Shaping a Nanobody to the Strands of Ribosomal Protein bS6

A lone tryptophan marks the site considered here on the small ribosomal subunit protein bS6 from Chloroflexota. It belongs to a set of strands that mix hydrophobic side chains with charged ones. The binder is a nanobody, numbered sequentially along its chain. The structures, and every statement about binding, come from computation rather than experiment.

Target sequence: MSKNRIYELTVLIHPQLEEDARKQLVEQITKMVSVGEGADEQIAVTHWGSRSMAYEIKNSREAYYVYFEGPMDGSKIREVERQFTYNDDILRYLFVRKED

Starting nanobody: DVQLVESGGGLVQPGGSLRLSCAASGRTISSYRDGWFRQAPGKEREFVVAITPGGTTYDAVSLEGRFTISRDNAKNTVYLQINSLRPEDTAVYYCASTRTPRPVNILGPEGLDYWGQGTLVTVSS

Co-folded model of the target and the binder:
């Protein structure tokens, strides 16, 4: 565990979630995946915005796409995925590991 | 025009290994990102692995490192090595490509420009 791997996380957020609540959710996700206290700044967040999905999920065919990239704690990912499953504002998510 | 043709699927035993091939034609430009997706019966097509023109690779964390992408530029062929096969790996495997250099790790059919027809992998019990 002497070096943290770079991960990418894509989260599809329900488009009905208001902008302020979405910002709060994004901050919460950043904290959940960060490797330690004060590591939030190492996660790059890119907002791709609203996009169509191939399938309707929770009465929506669109989602607000947010992309996170940076060092993450791989040992936490399973628990983070479990918490996402219970969040009605999150339509889909995918963690991807980057290999060099 | 770009064409992708997968091969190498078949029936395999749990714990086994398999290598799939994706022969590409109509492209000689190294600006393509190539990847593998799979679709199990009754499920959405899901991301497996990807490789950039520069050789950086990406893999879905949920697949536990069992899937490895590689490329032979001389043959214009992309490979998928599957190890420690499990019954839940039974699916049609698709090769896909895009010229757009963006993260497409969750974007299914709506995020890729070119797709092959798929090759079936069946893992017996």

In the starting model, Pro103 in the binder's CDR3 rests on that tryptophan, Trp48, while Ile106 lies against the target's Thr10, Leu12, Arg92, Tyr93 and Leu94. CDR2 runs beside target residues Val96 to Glu99, and the framework contributes through Glu44, Phe47 and Val61. Each trial makes one or more replacements in the best design so far, called the reference, which is initially the starting nanobody.

The first trial is T56N, in CDR2. The predicted outcome is a loss of affinity. Asparagine lies against the target's Lys98 as threonine does, but elsewhere the binder's Asp59, Ile106 and Leu107 lose packing against Arg97, Leu94 and Tyr65, respectively. The cost may come from a shift of the whole interface.

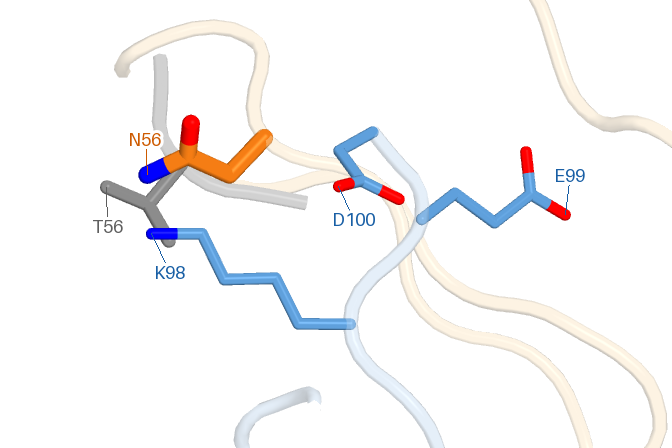
T56N beside target Lys98, Glu99 and Asp100, with the old side chain in gray, the new one in orange and target residues in blue. Here and below, any dashes link polar atoms that lie close in one sampled model; the text goes by what most predictions agree on, which may be fewer bonds.

For the T56I variant, predicted affinity declines sharply. Isoleucine keeps threonine's branched shape but gives up its hydroxyl, which might matter beside the target's charged Lys98. The model finds no reliable placement for this binder, so contacts cannot test the idea.

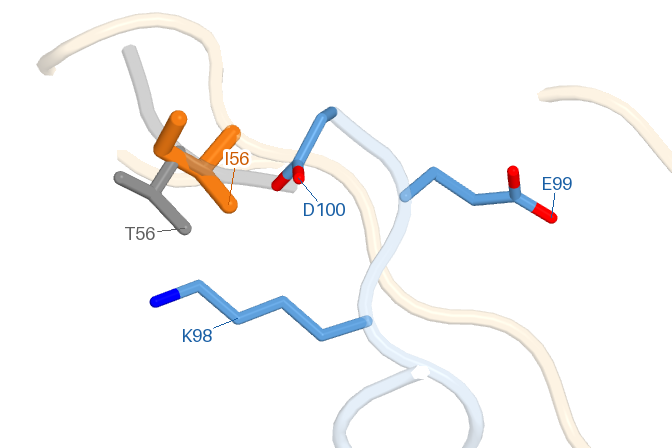
T56I with target Lys98, Glu99 and Asp100.

As a variant of the reference, L107Y is predicted to be a stronger binder. Leucine at this CDR3 position touches the target's Tyr65. Tyrosine instead lies across Glu8, Leu94 and Val96 and forms a hydrogen bond with Glu8. A ring tipped with a hydroxyl plausibly suits this spot, where hydrophobic surface adjoins a carboxylate. L107Y enters the reference, in which the binder's Asn105 now rests on Trp48 and Tyr65.

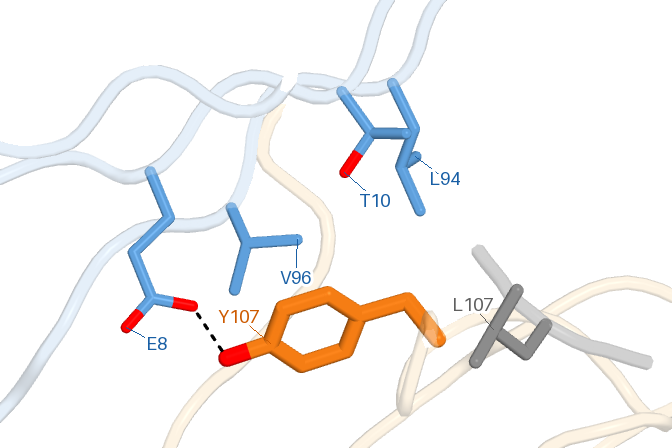
L107Y with target Glu8, Thr10, Leu94 and Val96, the old binder superimposed on the new pose.

The next trial combines T57S, P103L and Y107I. The predicted outcome is a loss of affinity. Ser57 keeps threonine's backbone hydrogen bond to the target's Glu99, and Leu103 presses on Trp48, which proline only grazes in the reference. Ile107 moves to the patch around Thr10, Leu12 and Arg92, giving up Glu8 and Val96. Losing the tyrosine is a likely cost, although the three replacements cannot be separated.

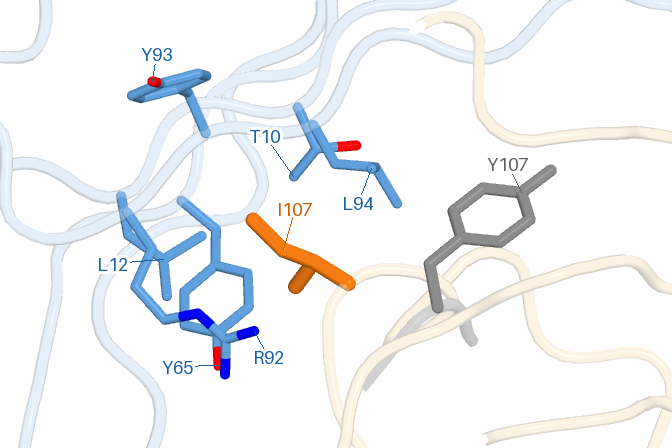
Y107I with target Thr10, Leu12, Tyr65, Arg92, Tyr93 and Leu94, the old binder superimposed on the new pose.

For the variant carrying N105Q and G108F, both in CDR3, predicted affinity holds about steady. Phe108 covers the target's Thr10, Leu12, Arg92 and Leu94, where glycine has no lasting contact. Gln105, however, leaves Trp48 and Tyr65 and only brushes Arg51. A gain and a loss may cancel, or both may be small. The reference is unchanged.

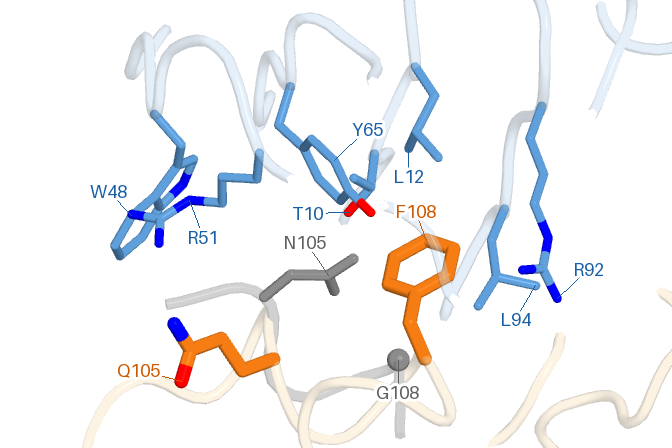
G108F and N105Q with target Thr10, Leu12, Trp48, Arg51, Tyr65, Arg92 and Leu94.

With N105R and Y107F together, the nanobody is predicted to be a weaker binder. Arg105 exchanges the target's Trp48 and Tyr65 for Tyr67. Phe107 still meets Glu8 and Val96, but it loses Leu94 and has no hydroxyl to offer Glu8. This is consistent with a useful role for the tyrosine's hydrogen bond, though the arginine may share responsibility.

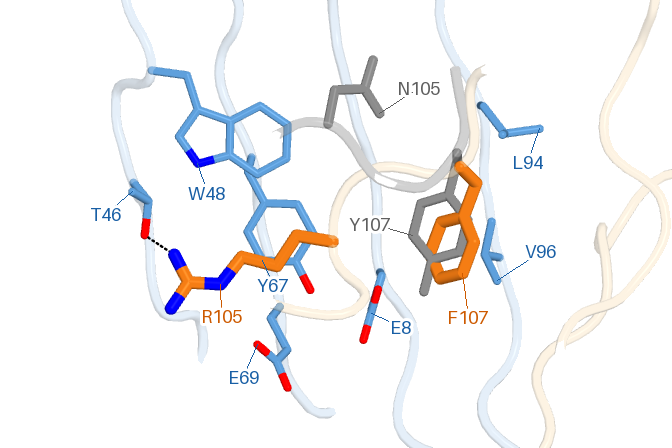
Y107F and N105R with target Glu8, Trp48, Tyr67, Leu94 and Val96.

Y58T is tried alone in CDR2. The predicted outcome is a loss of affinity. Tyr58 spans the target's Glu8, Val96 and Lys98, whereas the shorter threonine keeps the latter two and adds Arg97 but no longer reaches Glu8. That is the visible difference, though one trial cannot establish it as the cause.

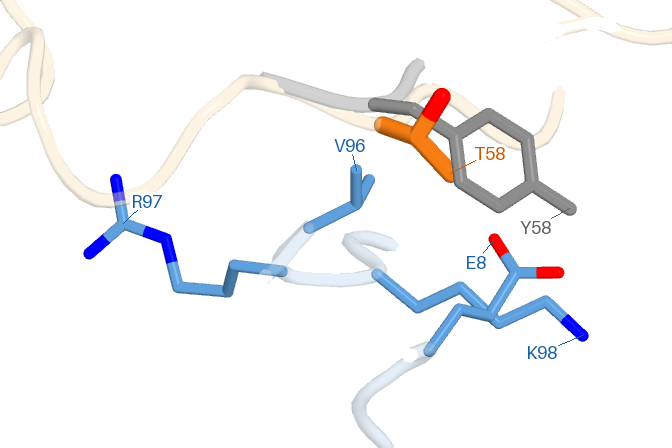
Y58T with target Glu8, Val96, Arg97 and Lys98.

For the N105I variant, predicted affinity is about the same. Isoleucine gives up asparagine's contacts with the target's Trp48 and Tyr65 and settles on nothing else, while the binder's Glu110 gains a contact with Ala54. The packing of Asn105 therefore seems dispensable. The reference stays as it is.

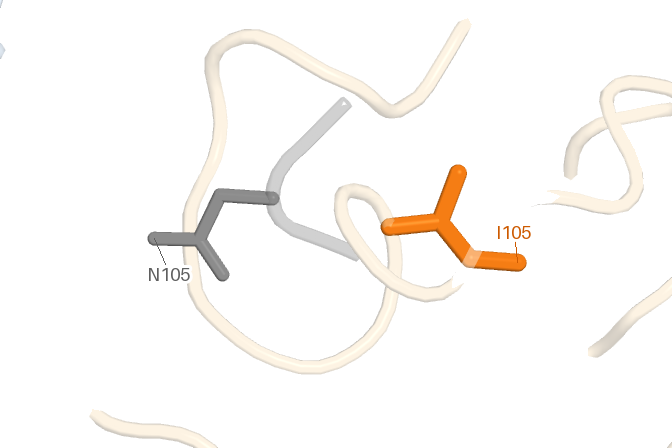
N105I, the old binder superimposed on the new pose, with no target residue near enough to be drawn.

The pairing of Y58N with N105R is predicted to be a much weaker binder than the reference. Asn58 forms a hydrogen bond with the target's Glu8 and touches Val96, but both it and the binder's Thr56 lose Lys98. Arg105 again moves to Tyr67. The new hydrogen bond does not rescue the pair, perhaps because CDR2 now covers less of the strand.

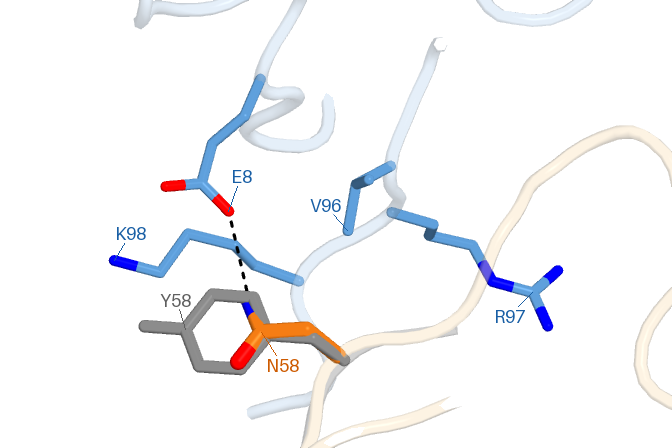
Y58N with target Glu8, Val96, Arg97 and Lys98.

Another trial joins Y58T, D59L and Y107D. The predicted outcome is a large loss of affinity. No dependable complex emerges, so any explanation rests on chemistry alone. Leucine cannot keep Asp59's salt bridge to the target's Arg97, and aspartate at 107 would bring a negative charge near Glu8 while removing the ring from Leu94 and Val96.

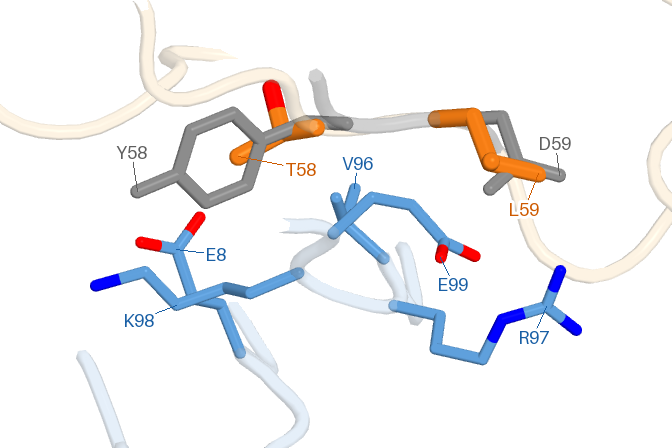
D59L and Y58T with target Glu8, Val96, Arg97, Lys98 and Glu99.

For the T56K variant, predicted affinity declines. Lysine makes no persistent contact in place of threonine's packing on the target's Lys98. Repulsion between the two lysines is possible, but uncharged asparagine and isoleucine also fare poorly here, which suggests a broader preference for the small threonine.

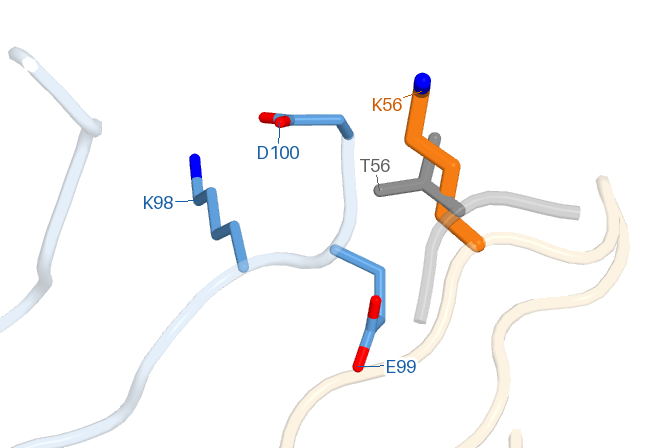
T56K with target Lys98, Glu99 and Asp100.

As a variant of the reference, the combination of Y58I and D59Y is predicted to be a weaker binder. Ile58 retains the target's Val96 and Lys98 but not Glu8. Tyr59 keeps the backbone bond to Arg97, trades the salt bridge for a hydrogen bond, and lies against both Arg97 and Glu99, removing an acid from beside that glutamate. The binder's Val61 loses Arg97. These contacts do not reveal which replacement is costly.

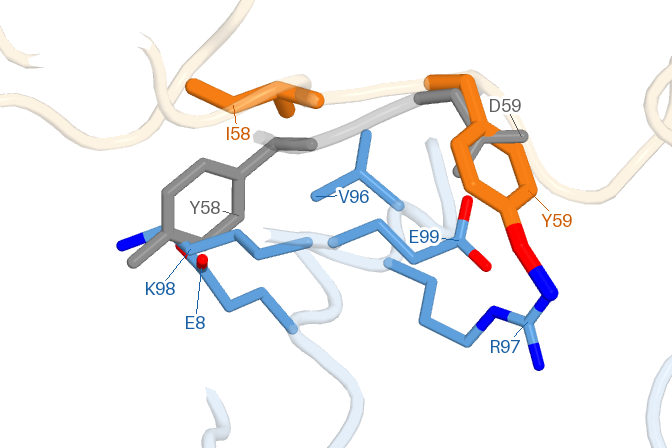
D59Y and Y58I with target Glu8, Val96, Arg97, Lys98 and Glu99.

Y58K is next tried with N105T. The predicted outcome is a large loss of affinity. Lys58 forms a salt bridge with the target's Glu8 and keeps Val96 and Lys98, while Thr105 leaves Trp48 and Tyr65 and scarcely reaches Arg51. The contacts do not account for so large a drop, although a positive charge may sit poorly beside Lys98.

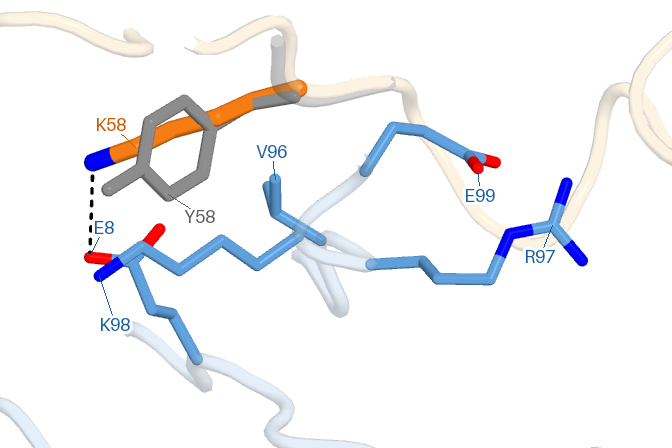
Y58K with target Glu8, Val96, Arg97, Lys98 and Glu99.

For the Y58S variant, predicted affinity is roughly unchanged, and the reference is kept. Of the tyrosine's target partners, serine retains only Lys98, and the binder's Thr56 loses its own contact with that residue. The contacts do not explain why serine is tolerated when threonine is not. They do show that reaching Glu8 from position 58 is not essential in the model.

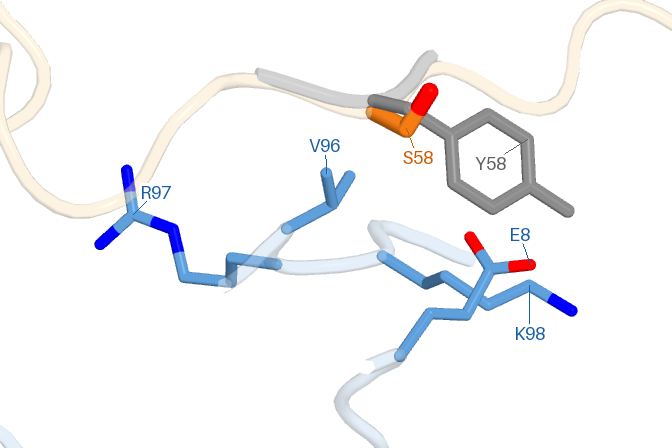
Y58S with target Glu8, Val96, Arg97 and Lys98.

With Y58R and Y107L, the nanobody is predicted to be a weaker binder. Arg58 keeps all of tyrosine's partners and forms a salt bridge with the target's Glu8, but it brings its charge close to Lys98. Leu107 covers Leu94 and Val96 without engaging Glu8. Since leucine is already known to trail tyrosine at 107, the arginine need not be the cause.

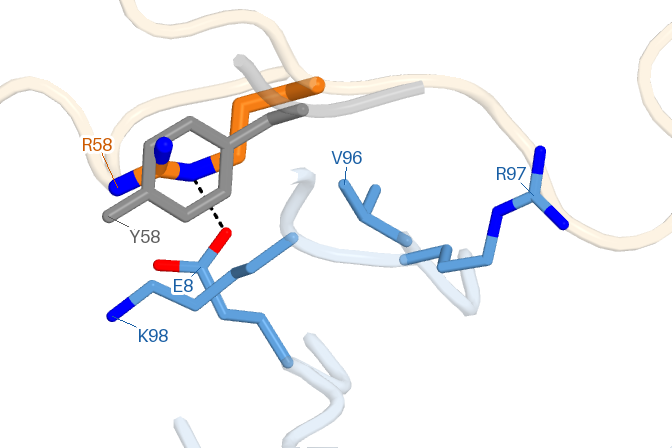
Y58R with target Glu8, Val96, Arg97 and Lys98.

A further trial combines T57G, Y58V and P103L. The predicted outcome is a large loss of affinity. Gly57 preserves the backbone bond to the target's Glu99 and adds another, Val58 keeps Val96 and Lys98 but loses Glu8, and Leu103 lacks even proline's faint touch on Trp48. The binder's Thr56 also leaves Lys98. Glycine may loosen CDR2, but no single cause can be assigned.

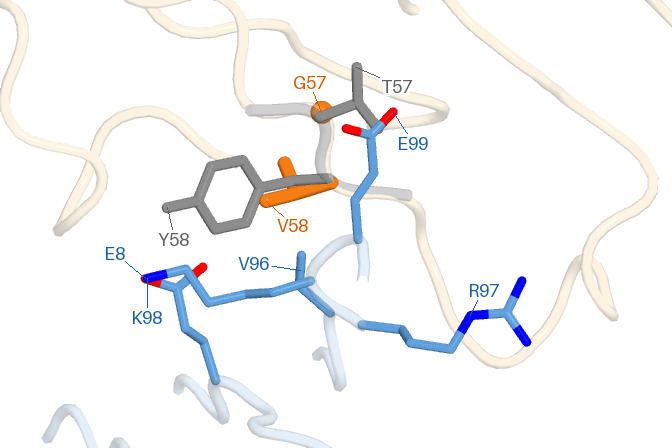
Y58V and T57G with target Glu8, Val96, Arg97, Lys98 and Glu99.

For the variant carrying Y58T, G108F and G111F, predicted affinity improves. Thr58 keeps the target's Val96 and Lys98 and loses Glu8. In CDR3, two glycines without stable contacts become rings, with Phe108 covering Thr10, Leu12, Arg92 and Leu94, and Phe111 lying against Arg51 and Tyr65. Flat aromatic faces suit both hydrophobic side chains and arginines. Because Y58T alone is unfavorable, the gain probably comes from the phenylalanines, although neither is tested by itself. All three replacements enter the reference.

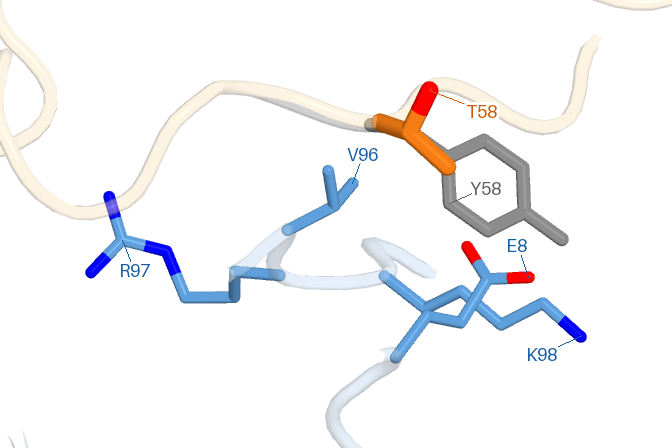
Y58T with target Glu8, Val96, Arg97 and Lys98.

As a variant of this new reference, the combination of D59Y and V104P is predicted to be a stronger binder. Tyr59 again replaces the salt bridge to the target's Arg97 with a hydrogen bond and packing, and it rests on Glu99 without aspartate's repulsion. Pro104 settles against Trp48, where valine has no regular partner, and may also stiffen CDR3. D59Y previously appeared in a weaker variant, so either its neighbors matter or the proline supplies the gain. Both are carried forward.

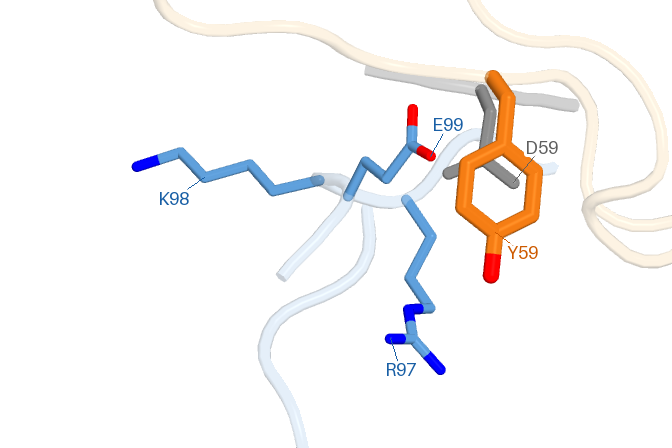
D59Y with target Arg97, Lys98 and Glu99.

This design is the best overall. It carries Y58T, D59Y, V104P, L107Y, G108F and G111F, its interface is modelled with confidence, and it is predicted to bind far more strongly than the starting nanobody.

Final nanobody: DVQLVESGGGLVQPGGSLRLSCAASGRTISSYRDGWFRQAPGKEREFVVAITPGGTTTYAVSLEGRFTISRDNAKNTVYLQINSLRPEDTAVYYCASTRTPRPPNIYFPEFLDYWGQGTLVTVSS

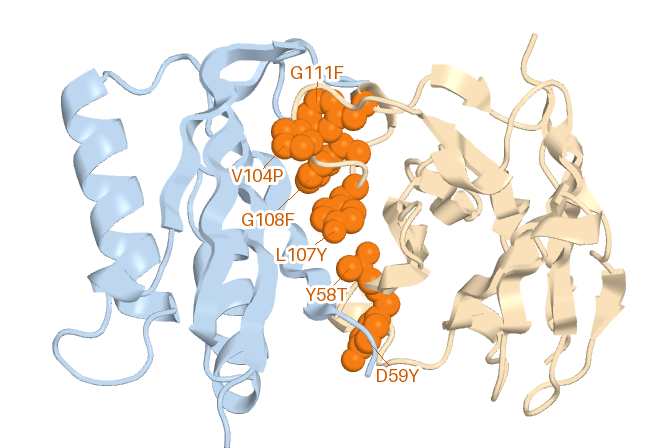
The final complex, with the target in pale blue, the binder in pale orange and side chains that differ from the start as orange spheres.

The predictions favor a binder that follows the target's strand from Phe95 to Glu99 with backbone hydrogen bonds, here from positions 57, 59 and 61, with framework Phe47 and Val61 providing hydrophobic cover. They also favor aromatic side chains in CDR3. The clearest case is tyrosine at 107, covering the target's Leu94 and Val96 while bonding to Glu8. Supported only in combination are phenylalanine at 108 over Leu12 and Leu94, phenylalanine at 111 against Arg51 and Tyr65, proline at 104 on Trp48, and tyrosine at 59 along Arg97 and Glu99.

The predictions weigh against replacing the binder's Thr56 with asparagine, isoleucine or lysine, and against giving up Tyr107. Position 105 accepts glutamine or isoleucine in variants of similar predicted affinity, but arginine appears there only in weaker ones. At 58, tyrosine and serine are comparable and threonine is carried only alongside the new phenylalanines. Lysine and arginine there occur only in designs predicted to bind less well, despite their salt bridges to the target's Glu8.